Side-chain replacements in a minibinder against a Rhodobacterales thioesterase domain

The site posed a problem of mixed chemistry. On this target, a thioesterase domain-containing protein from Rhodobacterales, small hydrophobic side chains lay along strands beside acidic and basic ones, bordered by loops rich in serine and glycine. A binder had to cover the nonpolar surface while finding partners for the polar groups it took away from water. Every structure and binding outcome described here was computed, with no experimental measurement behind it.

The target sequence was: MTTRAAYPAFVALQTRWSDNDEYGHMNNAAYYQLFDTAVSNWQQDNGLIIRGPNATRFVVVENGCKYHRETGYPHPLQIGLRIPHIGRSSVRFDLGLFQDDQDTPCATGFFAMVHVGDTGQSAPLPDPVRAIFQRLATPA

The starting design, a 93-residue minibinder, was: SEEEEEDEDEYLENLADIKKYEESKSDFNEALSFFLQRLKKYKIKNYKVKAKLAKKFKKKVKKAGGKKGDPKELVEEFWDEVKKDDLVDFKKQ

Predicted structure:
């Protein structure tokens, strides 16, 4: 069972009115957007340049989400992050979405990403980028 | 293990190559999505196996490049070839 303890880092995010579907629950697309935002925020806060001409570019090649408990607007959320895989050019983020003081997640997900060069081909993670990702490294 | 990390990296790199090729060939948009759905359906989790399948599927996508076709049919043909050639032991997943 995944708990908050599985994640070495957390990103706090607010929900928006538009995150909910017509039934008052967070729609599936919103989970992925919150996870993507959490990963991006963590990267920027830890010194990765993710936008502009000097950005380290990634493409998401695989992702997924499992839903365990309902959540949505107007609840503030915390997203736990861990990195169970760092390869030559690839990185996998595992994520947990938590509401309030709950120790078990409302949802869990993952983003598998590949670093790409100027022509879109896979490229080795630069050493400084690898070092940043190592901060969240966990066993698989 | 280091070997498992290398296999996962190879798998993901092949997925990136397939994704890049799809973006340049509008007729096969979604082939990667159907391929991934089949991996989930068959519960294939071993990264050595996944890397082999992704590499072979990348070759099939590239061979089909420039042809009009149904990406779902392309994926179905791929899996028929995998089964016919006994390339993967589905019982060991």
């Amino acid at each position: 069972m995944t708990t908050r303890a599985a994640y070495p880092a957390f990103v706090a995010l607010q929900t928006r009115w538009s995150d909910n579907d017509e039934y008052g629950h967070m729609n599936n697309a919103a989970y992925y957007q919150l996870f993507d935002t959490a990963v991006s925020n963590w990267q920027q806060d830890n010194g990765l340049i993710i936008r502009g001409p000097n950005a380290t570019r990634f493409v998401v090649v695989e992702n997924g989400c499992k839903y365990h408990r309902e959540t949505g607007y107007p609840h503030p959320l915390q997203i736990g992050l861990r990195i169970p895989h760092i390869g030559r050019s690839s990185v996998r983020f595992d994520l947990g979405l938590f509401q309030d003081d709950q120790d078990t997640p409302c949802a869990t997900g993952f983003f598998a990403m590949v670093h790409v060069g100027d022509t879109g081909q896979s490229a080795p993670l630069p050493d400084p980028v690898r070092a940043i990702f190592q901060r969240l490294a966990t066993p698989a | 293990s280091e070997e498992e990390e290398e296999d996962e990296d190879e798998y993901l790199e092949n997925l990136a190559d397939i994704k890049k090729y799809e973006e340049s060939k509008s007729d096969f948009n979604e082939a990667l999505s159907f391929f991934l759905q089949r991996l989930k359906k068959y519960k294939i989790k071993n990264y050595k196996v996944k890397a082999k399948l992704a590499k072979k599927f990348k070759k099939k996508v590239k061979k089909a490049g420039g042809k009009k076709g149904d990406p779902k049919e392309l994926v179905e043909e791929f899996w028929d070839e995998v089964k016919k050639d006994d390339l993967v032991d589905f019982k060991k997943q």

In the starting model, the binder's first helix made most of the interface. Its Glu8, Asp9 and Glu13 met the target loop running from His85 to Ser89, its Leu12, Leu15 and Ala16 lay against the strands, its Tyr11 reached target Glu62, and its Lys20 touched a second loop at target Thr119 and Gly120. Binder Leu36, on the second helix, also rested against Glu62. Each trial was made on the best design so far, called the baseline, and compared with it.

After Y11N, in the first trial, the predicted affinity for the target was much lower. Binder Tyr11 had both hydrogen-bonded to target Glu62 and packed against it. The variant could not be placed on the target with confidence, so the contacts of Asn11 were unknown. Asparagine can donate a hydrogen bond, but it is much shorter and has no ring, so it probably could not supply the same reach and packing. Tyr11 stayed.

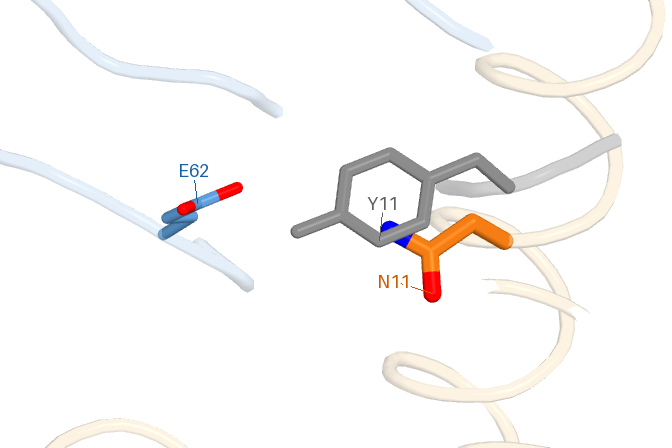
Y11N near target Glu62, with the old side chain in gray, the new one in orange and target residues in blue. Each close-up shows one of several predicted models, with close polar atoms joined by dashes; the text follows the consensus of the predictions, so the two can differ.

The second trial was D9I, and modelled binding deteriorated sharply against the baseline. Binder Asp9 had sat against target Gly87 and Arg88, hydrogen-bonding to the backbone of Arg88, Ser89 and Ser90 and to the Ser90 side chain. No reliable bound structure emerged for Ile9. An isoleucine side chain cannot form hydrogen bonds and would presumably have left this polar turn covered but unsatisfied. The replacement was dropped.

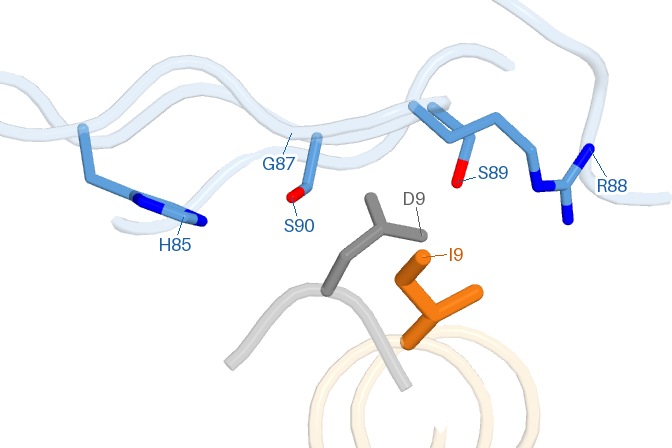
D9I beside target His85, Gly87, Arg88, Ser89 and Ser90.

Compared with the baseline, the binder carrying L12Y showed a predicted gain in affinity. Binder Leu12 had packed against target Val61, Ser90 and Ala112. Tyr12 kept those contacts and extended to His85, while Tyr47, on the binder's third helix, gained a hydrogen bond to target Arg92. The larger ring likely covered the patch more fully, with a hydroxyl suited to its polar rim. L12Y was carried forward into the baseline.

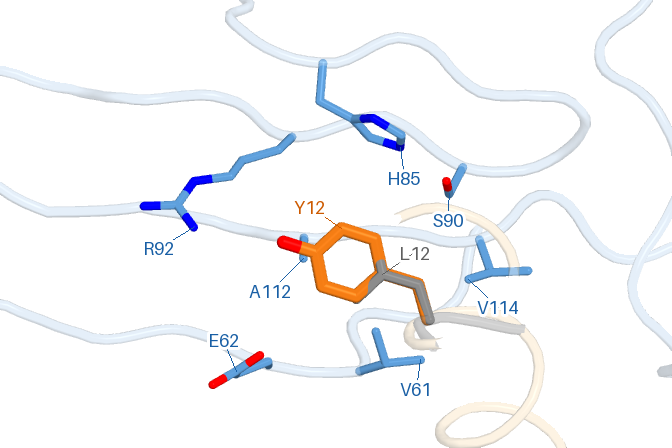
L12Y among target Val61, His85, Ser90, Arg92 and Ala112.

The binder bearing E8R/Y12L/L36K was predicted to underperform the baseline by a wide margin. Binder Arg8 still touched target His85, but it lacked the hydrogen bond that Glu8 had made and brought a positive charge close to target Arg92. Leu12 retained only Val61 of the tyrosine's partners, and Lys36 exchanged packing on target Glu62 for a hydrogen bond to the Val61 backbone.

Elsewhere, binder Asp9 lost its bonds to the backbone of Ser89 and Ser90, and Tyr47 lost Arg92. New contacts from binder Asp17 to target Ser122 and from binder Lys20 to target Val59 evidently did not compensate. Charge repulsion and undoing L12Y were both plausible costs, but the trial could not apportion them, and none of the replacements was kept.

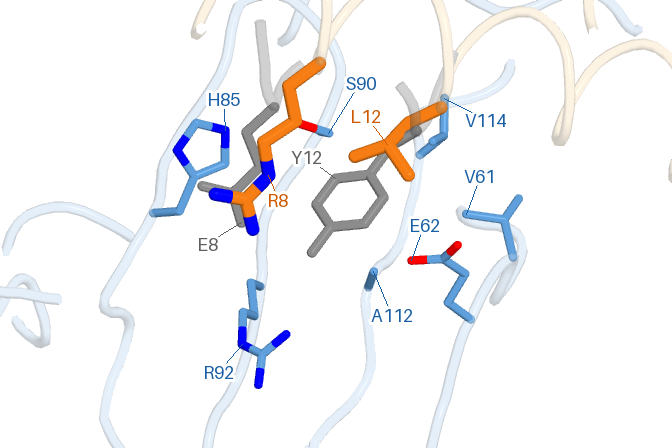
Y12L and E8R with target Val61, His85, Ser90, Arg92 and Ala112.

When the E5R/Y11T/K20I variant was set against the baseline, its computed binding was far inferior. Binder Glu5 had only grazed target His85 and Ile86, Tyr11 had engaged Glu62, and Lys20 had hydrogen-bonded to the Thr119 backbone while resting on Gly120. The prediction gave no trustworthy arrangement for the new complex. Losing Tyr11 could have been enough, given Y11N, so the result said little about Arg5 or Ile20 individually. The baseline was unchanged.

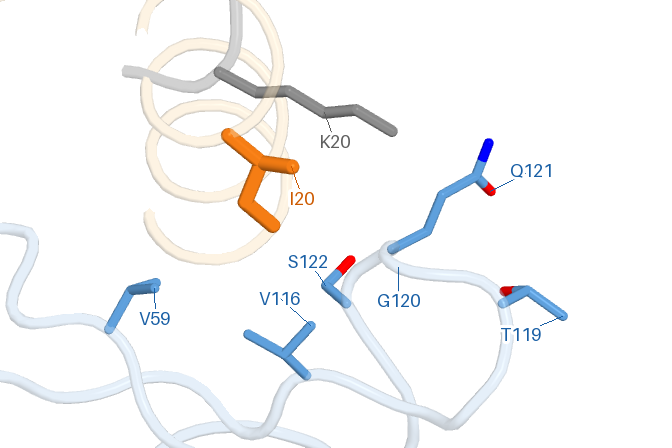
K20I near target Val59, Thr119, Gly120 and Gln121.

L36N, tried next, seemed to hurt predicted binding. Binder Leu36 had packed against target Glu62, whereas Asn36 only brushed Val61. Glutamate has a nonpolar stem beneath its charged tip, and leucine probably covered that stem in a way the smaller, polar amide could not. Leu36 was retained.

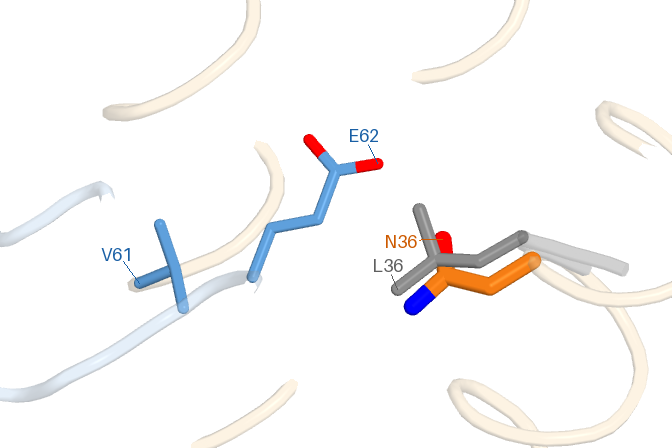
L36N beside target Val61 and Glu62.

After E13Y, the expected affinity was much lower. Binder Glu13 had formed a salt bridge with target Arg88, hydrogen-bonded to Ser89, and packed against Ser89 and Ser122. With tyrosine there, the binder's position on the target became uncertain. The replacement removed the charge that complemented the arginine and may also have been too bulky for the space between the loops. It was not adopted.

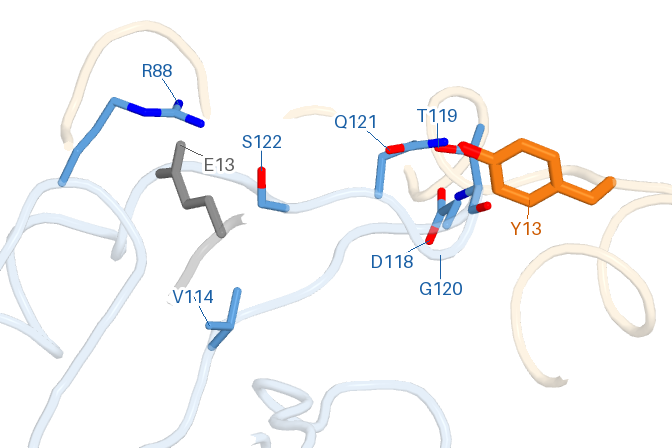
E13Y, with the variant laid onto the earlier design's pose, near target Arg88, Val114, Gly120 and Ser122.

With E8N, modelled binding deteriorated relative to the baseline. Binder Asn8 still packed against target His85, but the hydrogen bond made by Glu8 was gone. The shorter, neutral side chain probably reached the histidine less well, and it offered no negative charge to the neighborhood of target Arg92. Glu8 stayed.

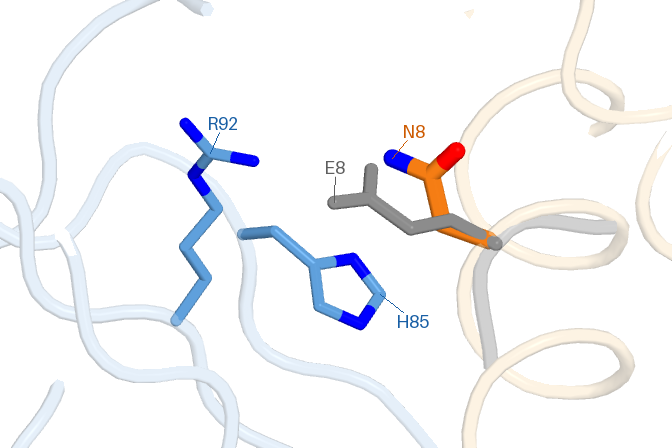
E8N beside target His85 and Arg92.

Relative to the baseline, the binder carrying D9E showed essentially no change in predicted affinity. Binder Glu9 preserved the aspartate's contacts with the turn and added hydrogen bonds to the side chains of target His85 and Ser89. Binder Tyr12 also gained a bond to target Arg92, but Glu13 stopped packing on Ser89 and binder Lys19 lost a bond to the target Val60 backbone. The turn apparently accommodated a longer carboxylate, with gains and losses roughly cancelling. The baseline kept Asp9.

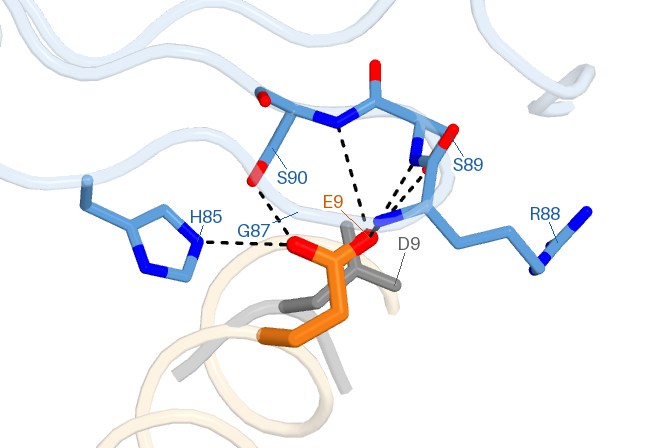
D9E against target His85, Gly87, Arg88, Ser89 and Ser90.

The binder bearing K20N outperformed the baseline in the predictions. Like the lysine before it, binder Asn20 hydrogen-bonded to the backbone of target Thr119 and packed on Gly120, so the contacts did not explain the gain. One possibility was that a short amide made the same bond with less flexibility to give up. K20N joined the baseline.

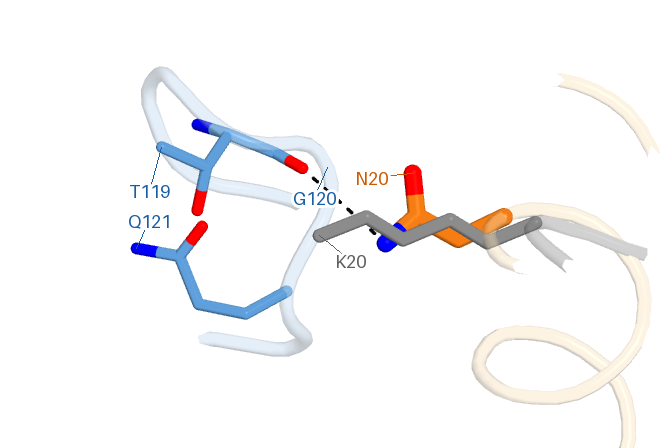
K20N beside target Thr119, Gly120 and Gln121.

Set against this baseline, the D9N/K19L/K45A variant had superior computed binding. Binder Asn9 maintained the aspartate's packing and hydrogen bonds at the turn and added a bond to the target Ser89 side chain. Binder position 19 made only glancing contact with target Val60, whether lysine or leucine, and position 45, in a binder loop, had no lasting target contact before or after. Asn9 made the visible difference, consistent with an amide both donating and accepting hydrogen bonds, but the gain could not be assigned to it alone. All three replacements were carried forward.

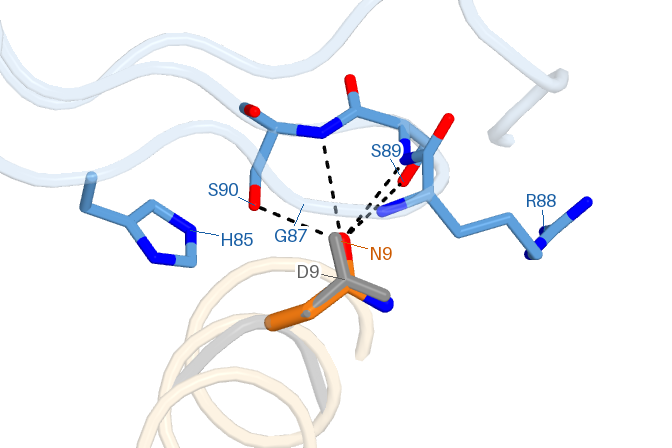
D9N at target His85, Gly87, Arg88, Ser89 and Ser90.

N9D/I18V/L36N appeared to hurt predicted binding severely. Returning binder position 9 to aspartate gave up the bond to the target Ser89 side chain, while position 18 stayed clear of the target with either residue. Asn36 again lost the leucine's packing on target Glu62 and merely skimmed Val61, and binder Tyr11 stopped packing on Glu62 too. Since L36N had already been unfavorable alone, this was no clean test of asparagine against aspartate at position 9. The set was discarded.

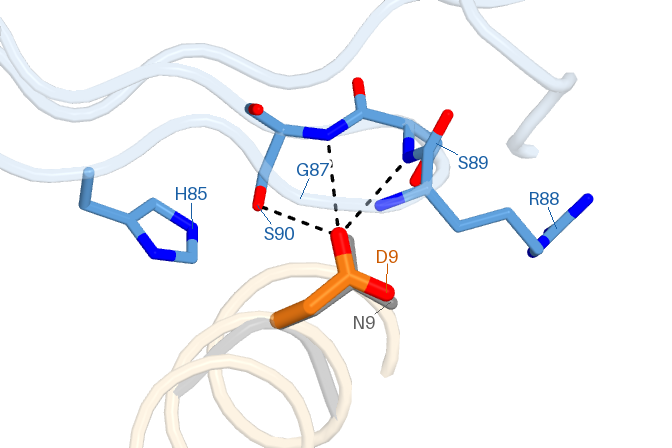
N9D at target His85, Gly87, Arg88, Ser89 and Ser90.

After E8L, the modelled affinity was lower. Binder Leu8 lay against target His85 without hydrogen-bonding to it, and the bond from binder Tyr47 to target Arg92 disappeared. Both a polar and a nonpolar substitute had now kept contact with His85 yet fared worse, which suggested that the glutamate's hydrogen bond or charge mattered beyond its packing. Glu8 was kept.

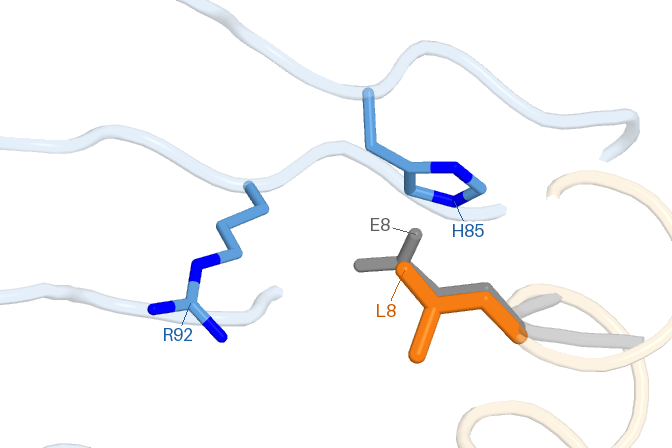
E8L beside target His85 and Arg92.

L36N was then tried alone on the current baseline, and computed binding deteriorated sharply. Where binder Leu36 had rested on target Glu62, Asn36 made no persistent contact with the target. This replacement was therefore sufficient for a loss of the kind seen with N9D/I18V/L36N. The contacts did not make clear why it cost more here than on the earlier baseline. Leu36 remained.

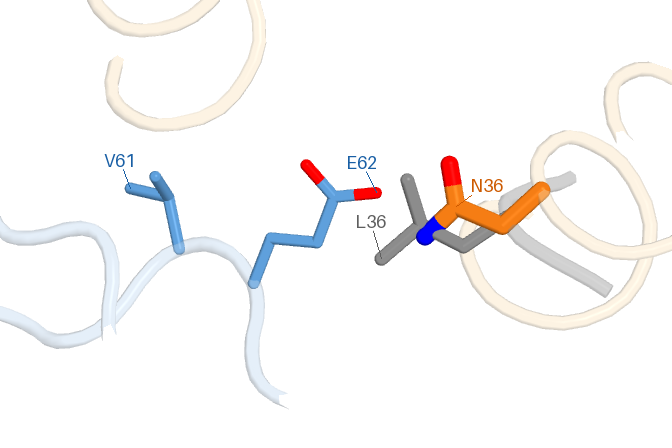
L36N near target Val61 and Glu62.

In comparison with the baseline, the binder carrying E10L showed no appreciable change in predicted affinity. Neither residue at binder position 10 held a contact with the target, which probably explained why so different a side chain was tolerated. Neighboring Asn9 lost its bond to the target Ser89 side chain without evident cost, a reason not to credit that bond with the earlier gain. E10L was not carried forward.

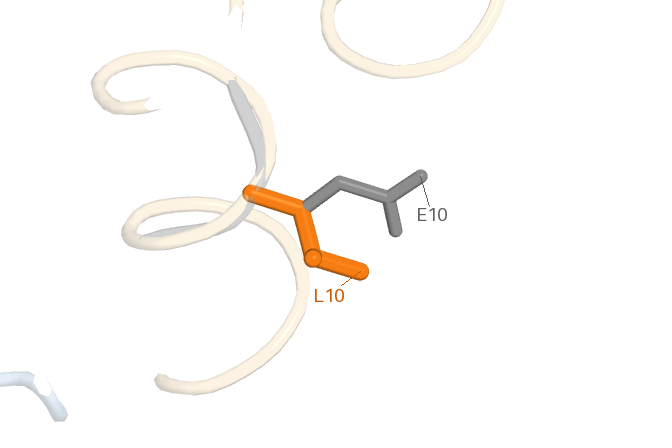
E10L, with no target residue close enough to be drawn.

The binder bearing Y12E was predicted to fall far short of the baseline. Binder Glu12 still packed on target Val61, Ser90 and Ala112 and hydrogen-bonded to Ser90, but it lost the tyrosine's contact with His85. Binder Glu5 gained a hydrogen bond to His85 as Glu8 lost its own, and Tyr11 no longer packed on target Glu62. Burying a carboxylate against a largely nonpolar patch, where leucine had served and tyrosine had done better, likely cost more than the new bonds returned. Tyr12 stayed.

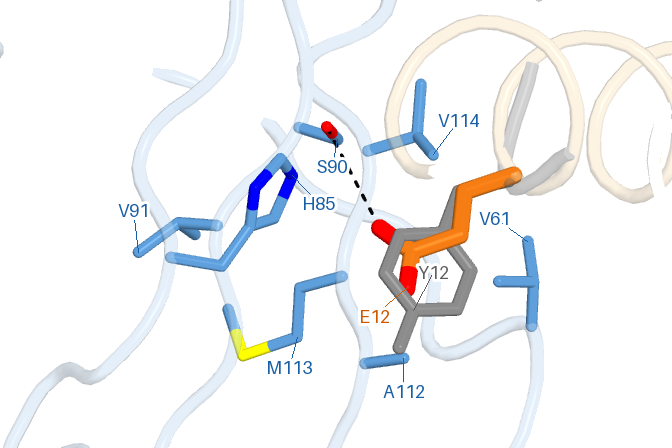
Y12E among target Val61, His85, Ser90, Ala112 and Val114.

The best design overall carried D9N/L12Y/K19L/K20N/K45A. It was predicted to bind far better than the starting design, with a confidently modelled interface. Its sequence was: SEEEEEDENEYYENLADILNYEESKSDFNEALSFFLQRLKKYKIANYKVKAKLAKKFKKKVKKAGGKKGDPKELVEEFWDEVKKDDLVDFKKQ

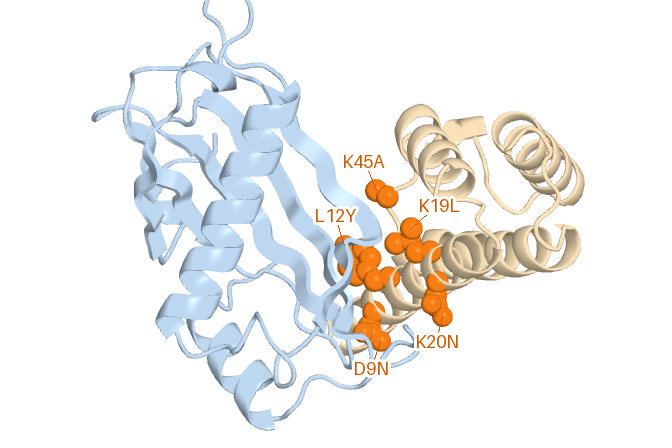
The whole final complex, with the target in pale blue, the binder in pale orange and the side chains that differ from the start as orange spheres.

For this target, the predictions favored a helix with a hydrophobic center and well-matched polar groups around it. At binder position 12 they favored tyrosine over leucine to cover target Val61, His85, Ser90 and Ala112, and strongly disfavored glutamate. Binder Leu15 and Ala16 completed that center on target Val61 and Val114, and binder Tyr47 reached target Arg92, though none of these was varied. Around target Glu62, the models favored binder Tyr11 for its reach and ring and Leu36 for nonpolar packing, with asparagine a poor substitute for either.

Along the target's loops, the predictions favored a hydrogen-bonding side chain at binder position 9, where aspartate, glutamate and asparagine all engaged the turn from Gly87 to Ser90. They favored glutamate at position 8 for target His85, glutamate at position 13 for target Arg88 and Ser89, and asparagine over lysine at position 20 for the Thr119 backbone. The changes to avoid were those that put a hydrophobic or aromatic side chain in place of the polar groups at positions 8, 9 and 13, buried a charge at position 12, or gave up the packing around Glu62. A positive charge near target Arg92 was also suspect, although it was tried only in combination.